# Designing a minibinder against an Actinomycetes tail fiber domain-containing protein

Target sequence: MYGGIVSDEGVDEVQLAEIEEIALSATPGPWYVRYFDDQVAMNLIAVGTRAGDAVQRFPEFDSSGVVAATLVQHPRYVDISDGKWEENARFIAESRHVVPMLVAEVRRLRARLGQLGETE

Starting binder: MSPEERKEELKLVAKRFLQISEKLAKDNDASKFKVRIEDKDEYINIYASIEAPHATINLTLYLPKKEPQ

Predicted structure:
């Protein structure tokens, strides 16, 4: 473990375990982004476990497996402009598999550094 | 648009929000589905809370009583 002065600025193993537990406790993936058009005034951008058509319309959409959703209202009904809702949904969906992958990679790299320290 | 037409338009939007919320509850086998309405001087907020086996889903609809500029 100790191959020199270790900075405490990085993510330690306690933090990694907490991150991993959060991911393991959440709904299993993969997660996908889907769009629903209410045909009146709003769109639902949903993150869920079901892959499907890019856009569905009320009442013929299947909303099963939704884990997070955002309602985007048309400007006619609210004076709010936010261009980030698609990016946010994508980030949420991708994080489902990326977070555990990064935890595993950090641990792999730390094990390699420990091995290198022992073989020097 | 007249005040009466605006009022009817807002009713339609609220109705569709509740239909979407109810469908989300049904499609996700919700154990509880709650709706709360805040009727204020300048706006109406409608909140739907859906308790499903895998998640709690919360939706909020904001309806200003005056047409936005």
């Amino acid at each position: 473990m100790y191959g020199g002065i270790v900075s405490d600025e990085g993510v330690d193993e306690v933090q990694l375990a907490e991150i991993e537990e959060i991911a393991l406790s959440a709904t299993p993936g993969p997660w996908y982004v889907r769009y629903f058009d209410d045909q009146v005034a709003m769109n639902l951008i949903a993150v869920g476990t079901r892959a499907g058509d890019a856009v569905q319309r009320f009442p013929e959409f299947d909303s099963s497996g939704v884990v997070a959703a955002t309602l985007v209202q048309h400007p006619r009904y609210v004076d709010i402009s936010d261009g980030k809702w698609e990016e946010n949904a994508r980030f949420i969906a991708e994080s489902r598999h990326v977070v555990p992958m990064l935890v595993a990679e950090v641990r792999r790299l730390r094990a390699r550094l420990g091995q290198l320290g022992e073989t020097e | 648009m007249s005040p009466e037409e605006r009022k009817e338009e807002l009713k339609l939007v609220a109705k569709r929000f509740l239909q979407i919320s109810e469908k989300l509850a049904k499609d996700n086998d919700a154990s509880k589905f709650k709706v709360r309405i805040e009727d204020k001087d300048e706006y109406i907020n409608i909140y739907a809370s859906i308790e499903a086996p895998h998640a709690t889903i919360n939706l909020t609809l904001y309806l200003p009583k005056k047409e936005p500029q």

All structures and binding outcomes here were computed, and none was measured.

## I20Y, K23L and D27V

The mutant carrying I20Y, K23L and D27V ranked lower than the starting binder, its parent sequence. The changes made the binder's first helix more hydrophobic, but neither sequence could be placed reliably on the target.

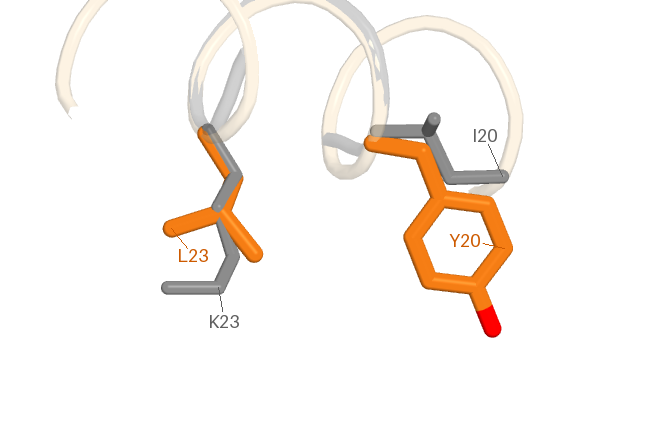
I20Y and K23L, with the old binder overlaid on the new pose (old side chains gray, new orange; target residues, blue in other close-ups, are too distant to draw). Only one of the repeated predictions is pictured each time, with dashes for its possible hydrogen bonds; the text goes by what most predictions agree on, which may be fewer bonds.

## L12Q and N28D

L12Q with N28D was predicted to impair binding. The helix traded a leucine for an amide and gained a negative charge, and its placement stayed uncertain.

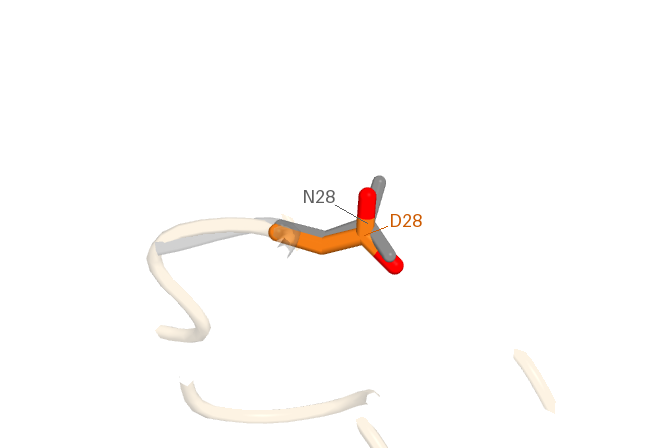
N28D, with the old binder overlaid on the new pose and no target residue nearby.

## N28M and P68I

N28M and P68I were expected to hurt binding. Larger hydrophobic side chains in the binder's helix and terminal loop produced no dependable interface.

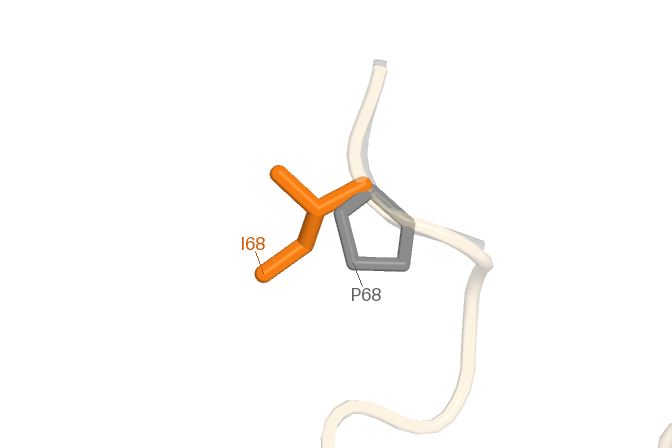
P68I, with the old binder overlaid on the new pose and no target residue in range.

## V13E and L59V

Combining V13E with L59V lowered the ranking. The binder's helix gained an acid and its third strand a shorter side chain, with no trustworthy contacts to explain the result.

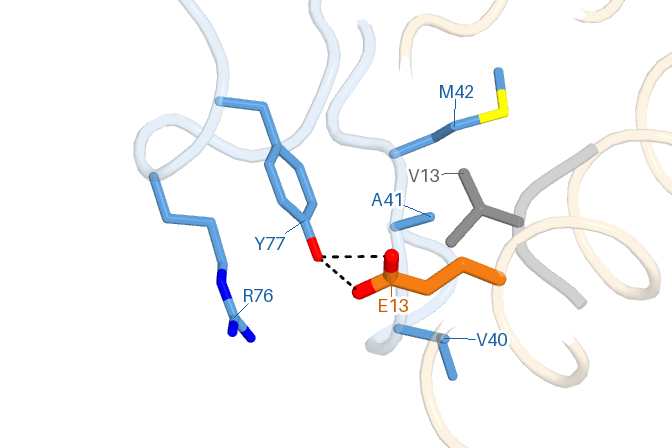
V13E beside target V40, A41, M42, R76 and Y77.

## R16K and A55K

R16K plus A55K ranked lower. These changes kept a positive charge on the binder's helix and added one to its third strand, leaving the binding mode unresolved.

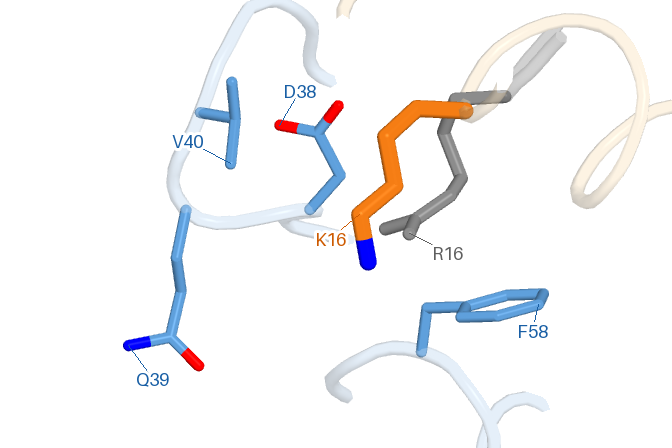
R16K with target D38, Q39, V40 and F58.

## D27H and N28Y

D27H and N28Y were predicted to impair binding. Aromatic rings at the end of the helix did not settle the binder's position, and the starting binder remained the parent sequence.

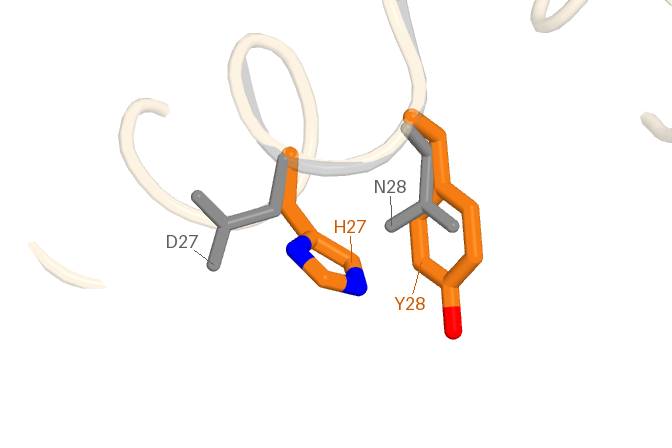
D27H and N28Y, with the old binder overlaid on the new pose and no target residue close by.

## Q19W and H54N

The Q19W and H54N mutant ranked far higher and became the parent sequence. The binder now adopted a well-defined pose, with W19 on its helix nestled against target F36, F58, P59 and F61. Its loop residue N54 only grazed target T27 and V66.

A broad indole ring suits a cluster of phenylalanines and proline because it can cover much nonpolar surface. That plausibly contributed, although neither change was tested alone.

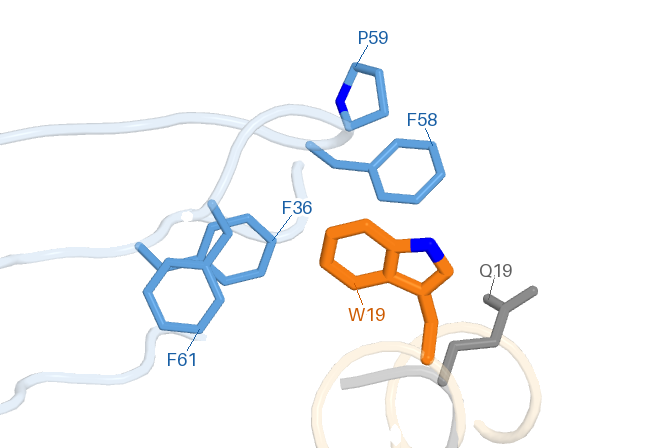
Q19W among target F36, F58, P59 and F61.

## W19Q and L24M

W19Q with L24M was expected to hurt binding, and was not kept. Binder Q19 reached only F58 of the target's aromatic cluster, while M24 met target L44 and S63 just as leucine had.

Binder I20 picked up contacts with target D38 and F58. However, binder K23 and N28 lost hydrogen bonds to target S63 and V66, respectively, and binder D27 left target S64. Removing the indole may have loosened the helix beyond the changed position.

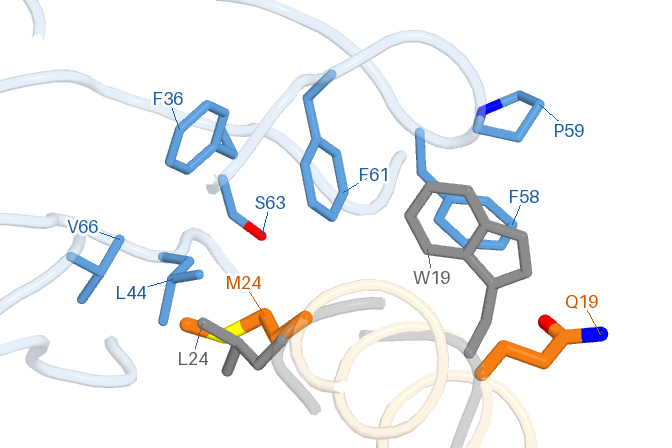
L24M and W19Q with target F36, L44, F58, P59, F61, S63 and V66.

## F17D and L24Q

F17D and L24Q were predicted to impair binding severely. In the parent sequence, helix residue F17 lay against target M42 and L71, and L24 against target L44 and S63. The mutant had no reliable pose and was discarded. Burying a carboxylate or amide against nonpolar side chains costs hydration, which probably worked against it.

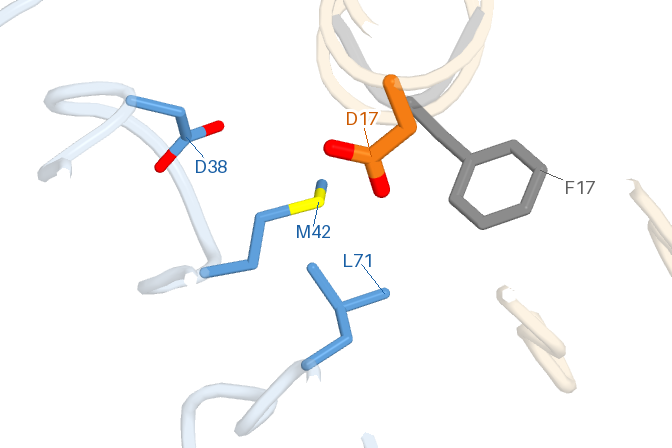
F17D overlaid on the earlier pose, near target D38, M42 and L71.

## E9L and V13Q

E9L and V13Q were predicted to improve binding, and both entered the parent sequence. On the helix, E9 had formed a salt bridge with target R76 and a hydrogen bond to target Y77; L9 kept only the packing against Y77. Binder Q13 retained valine's contact with target A41 but not with Y77.

Elsewhere, binder I20 and L59 reached target L44, and binder P68 shifted from target R76 to V78. Target R76 also lost a salt bridge with binder E67 and a repulsive approach from binder R6. Better packing and less repulsion may have outweighed the lost salt bridges.

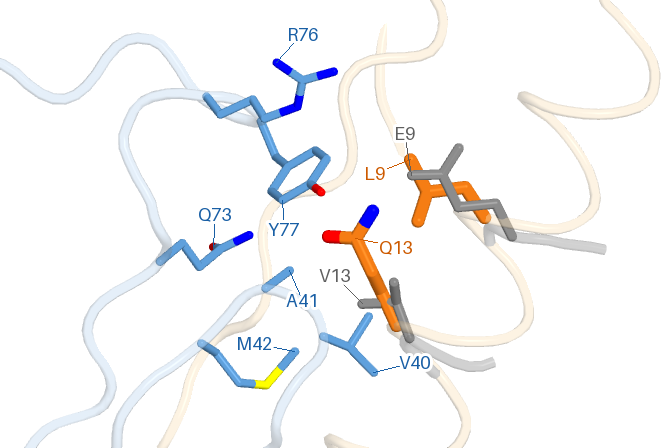
V13Q and E9L with target V40, A41, M42, Q73, R76 and Y77.

## Q13K, S31T and A55N

The Q13K, S31T and A55N mutant ranked far lower and was dropped. Binder K13 still touched target A41, and binder position 31 still made no lasting contact. On the third strand, A55 had skimmed target V66 and V67, whereas N55 hydrogen-bonded to the V66 backbone.

Meanwhile, binder L9, L59 and P68 lost their respective contacts with target Y77, L44 and V78. The new hydrogen bond apparently could not compensate.

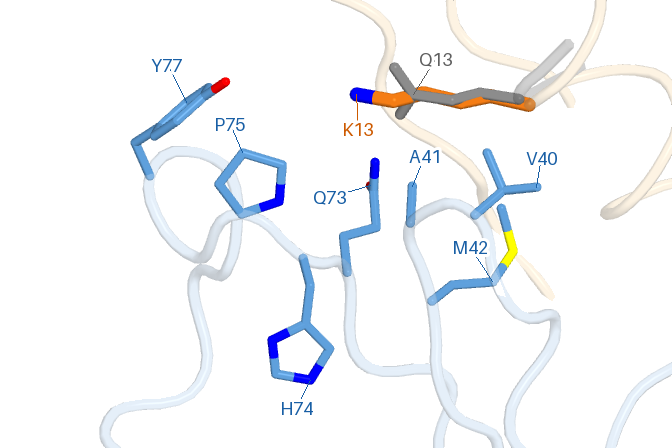
Q13K with target V40, A41, M42, Q73, H74, P75 and Y77.

## Q13I and W19Q

Q13I together with W19Q ranked lower, leaving the parent sequence unchanged. Binder I13 extended its reach from target A41 to M42 and Y77, and binder P64 met target V78. But binder Q19 again kept only target F58, and binder I20 exchanged target F36 for F61. Poorer coverage of the aromatic cluster likely cost more than the added packing returned.

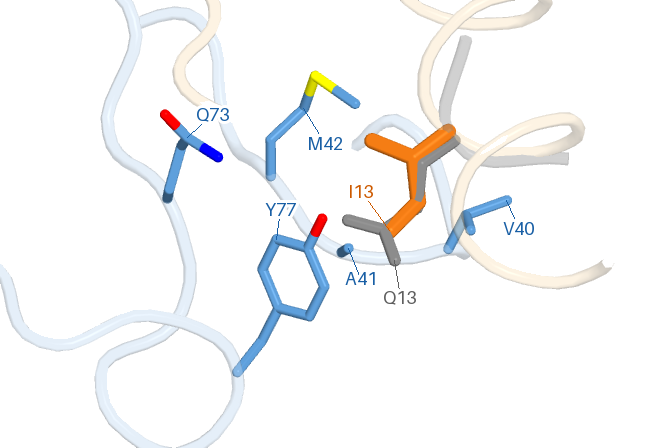
Q13I beside target V40, A41, M42, Q73 and Y77.

## Q13L, D27H and Y62L

Q13L, D27H and Y62L were expected to hurt binding greatly, and were rejected. Binder Q13 had touched target A41. Binder D27, despite the nearby negative charge of target D62, had hydrogen-bonded to the side chain and backbone of target S63. On the third strand, Y62 had made a backbone hydrogen bond to target Q73 and rested on target V78.

Histidine may fit the serine loop less well than aspartate, but the mutant could not be placed reliably, so the cause remained open.

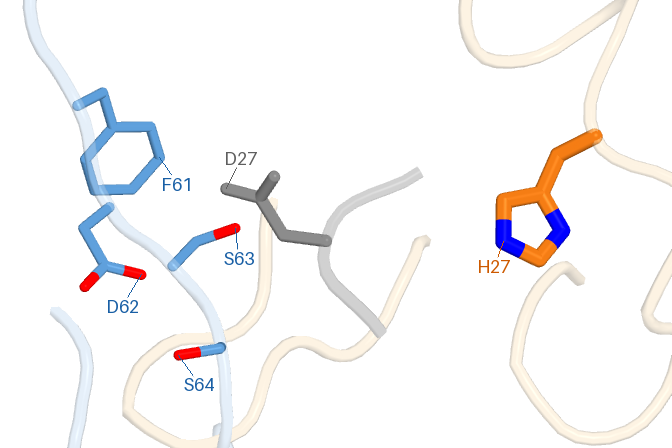
D27H overlaid on the earlier pose, near target F61, D62, S63 and S64.

## L12V, D27N and L61T

With L12V, D27N and L61T, the ranking fell sharply, and the parent sequence stayed. Binder L12 had covered target V40, and binder L61 target M42 and Q73. Shorter, β-branched replacements might not span those gaps, while asparagine could disturb the hydrogen bonds between binder D27 and target S63. The mutant's pose was too uncertain to distinguish these possibilities.

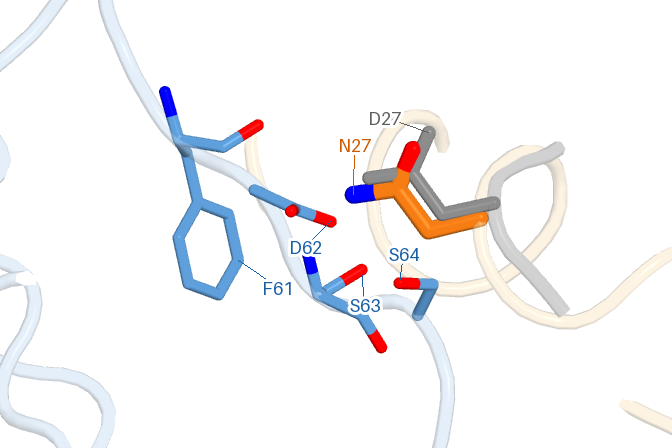
D27N overlaid on the earlier pose, beside target F61, D62, S63 and S64.

## R16K, I20S and L59V

R16K, I20S and L59V were predicted to impair binding strongly, and none was retained. Binder R16 had hydrogen-bonded to the backbone of target D38 and lain along D38, V40 and F58. Binder I20 had contacted target F36, M42 and L44, sharing L44 with binder L59. Removing the guanidinium group and shrinking both hydrophobic side chains plausibly explained why no defined pose survived.

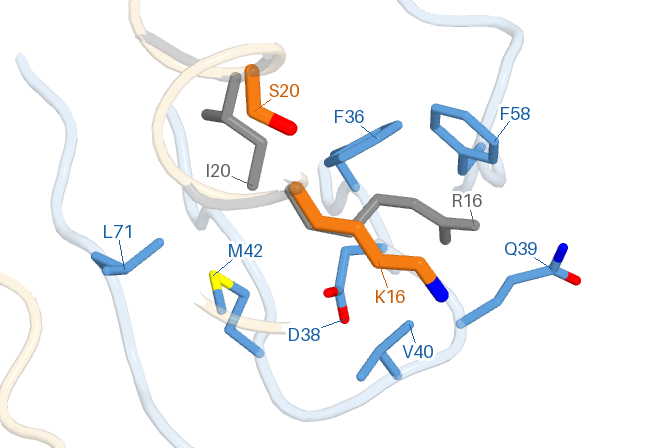
I20S and R16K overlaid on the earlier pose, with target F36, D38, Q39, V40, M42, F58 and L71.

## E42D, A52S and N58P

E42D, A52S and N58P were expected to help binding greatly, and all were carried forward. None of the original residues had made steady target contact. Afterwards, binder D42 still made none, while S52 on the second strand and P58 on the third just brushed target V66 and A69, respectively.

Elsewhere, binder L24 gained packing with target V66 and binder Y62 with target I80, and binder N54 hydrogen-bonded to target T27. The changed residues' own contacts did not explain so large a gain; they may have acted by adjusting the binder's sheet.

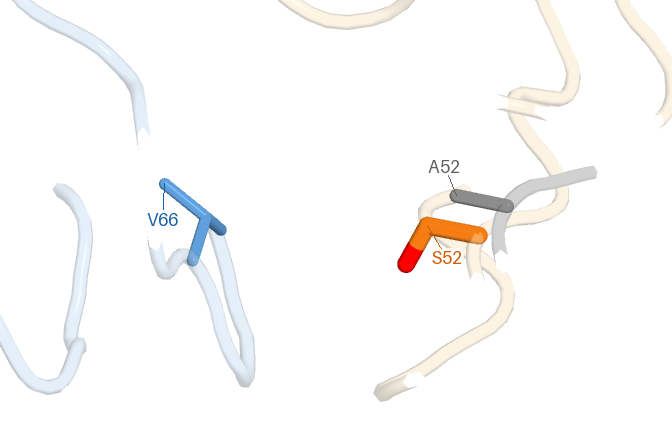
A52S near target V66.

## What the target wants from a binder

That mutant was the best overall, ranking far above the start with a confidently predicted interface. It carried E9L, V13Q, Q19W, E42D, A52S, H54N and N58P.

Final binder: MSPEERKELLKLQAKRFLWISEKLAKDNDASKFKVRIEDKDDYINIYASIESPNATIPLTLYLPKKEPQ

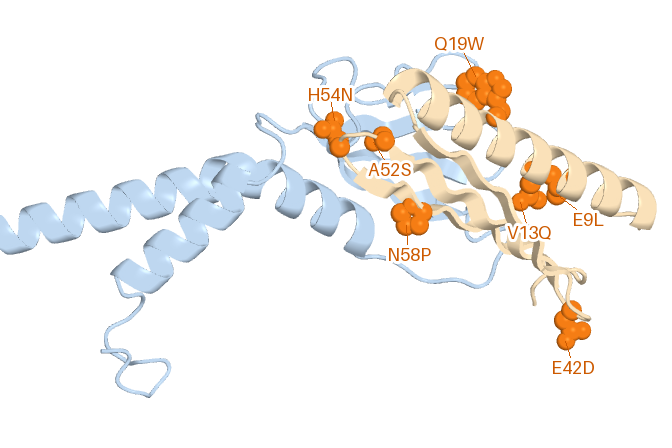
The final complex, with the target pale blue, the binder pale orange and side chains that differ from the start as orange spheres.

The predictions favored a binder helix presenting a large aromatic, W19, to target F36, F58, P59 and F61. Hydrophobic binder L9, L12, F17, I20 and L24 covered target Y77, V40, L71, M42 and L44, with Q13 accommodated beside target A41. The binder's third strand extended this packing through I57, L59, L61 and Y62.

They also favored hydrogen-bonding side chains facing the target's loops: binder R16 for the target D38 backbone, binder K23, D27 and N28 for the target stretch from F61 to V66, and binder N54 for target T27.

They disfavored mutants that removed the binder's W19, replaced its D27, or made its positions 12, 17, 20, 24, 59 or 61 smaller or more polar. Because changes always came in groups, each single-position preference remained an inference.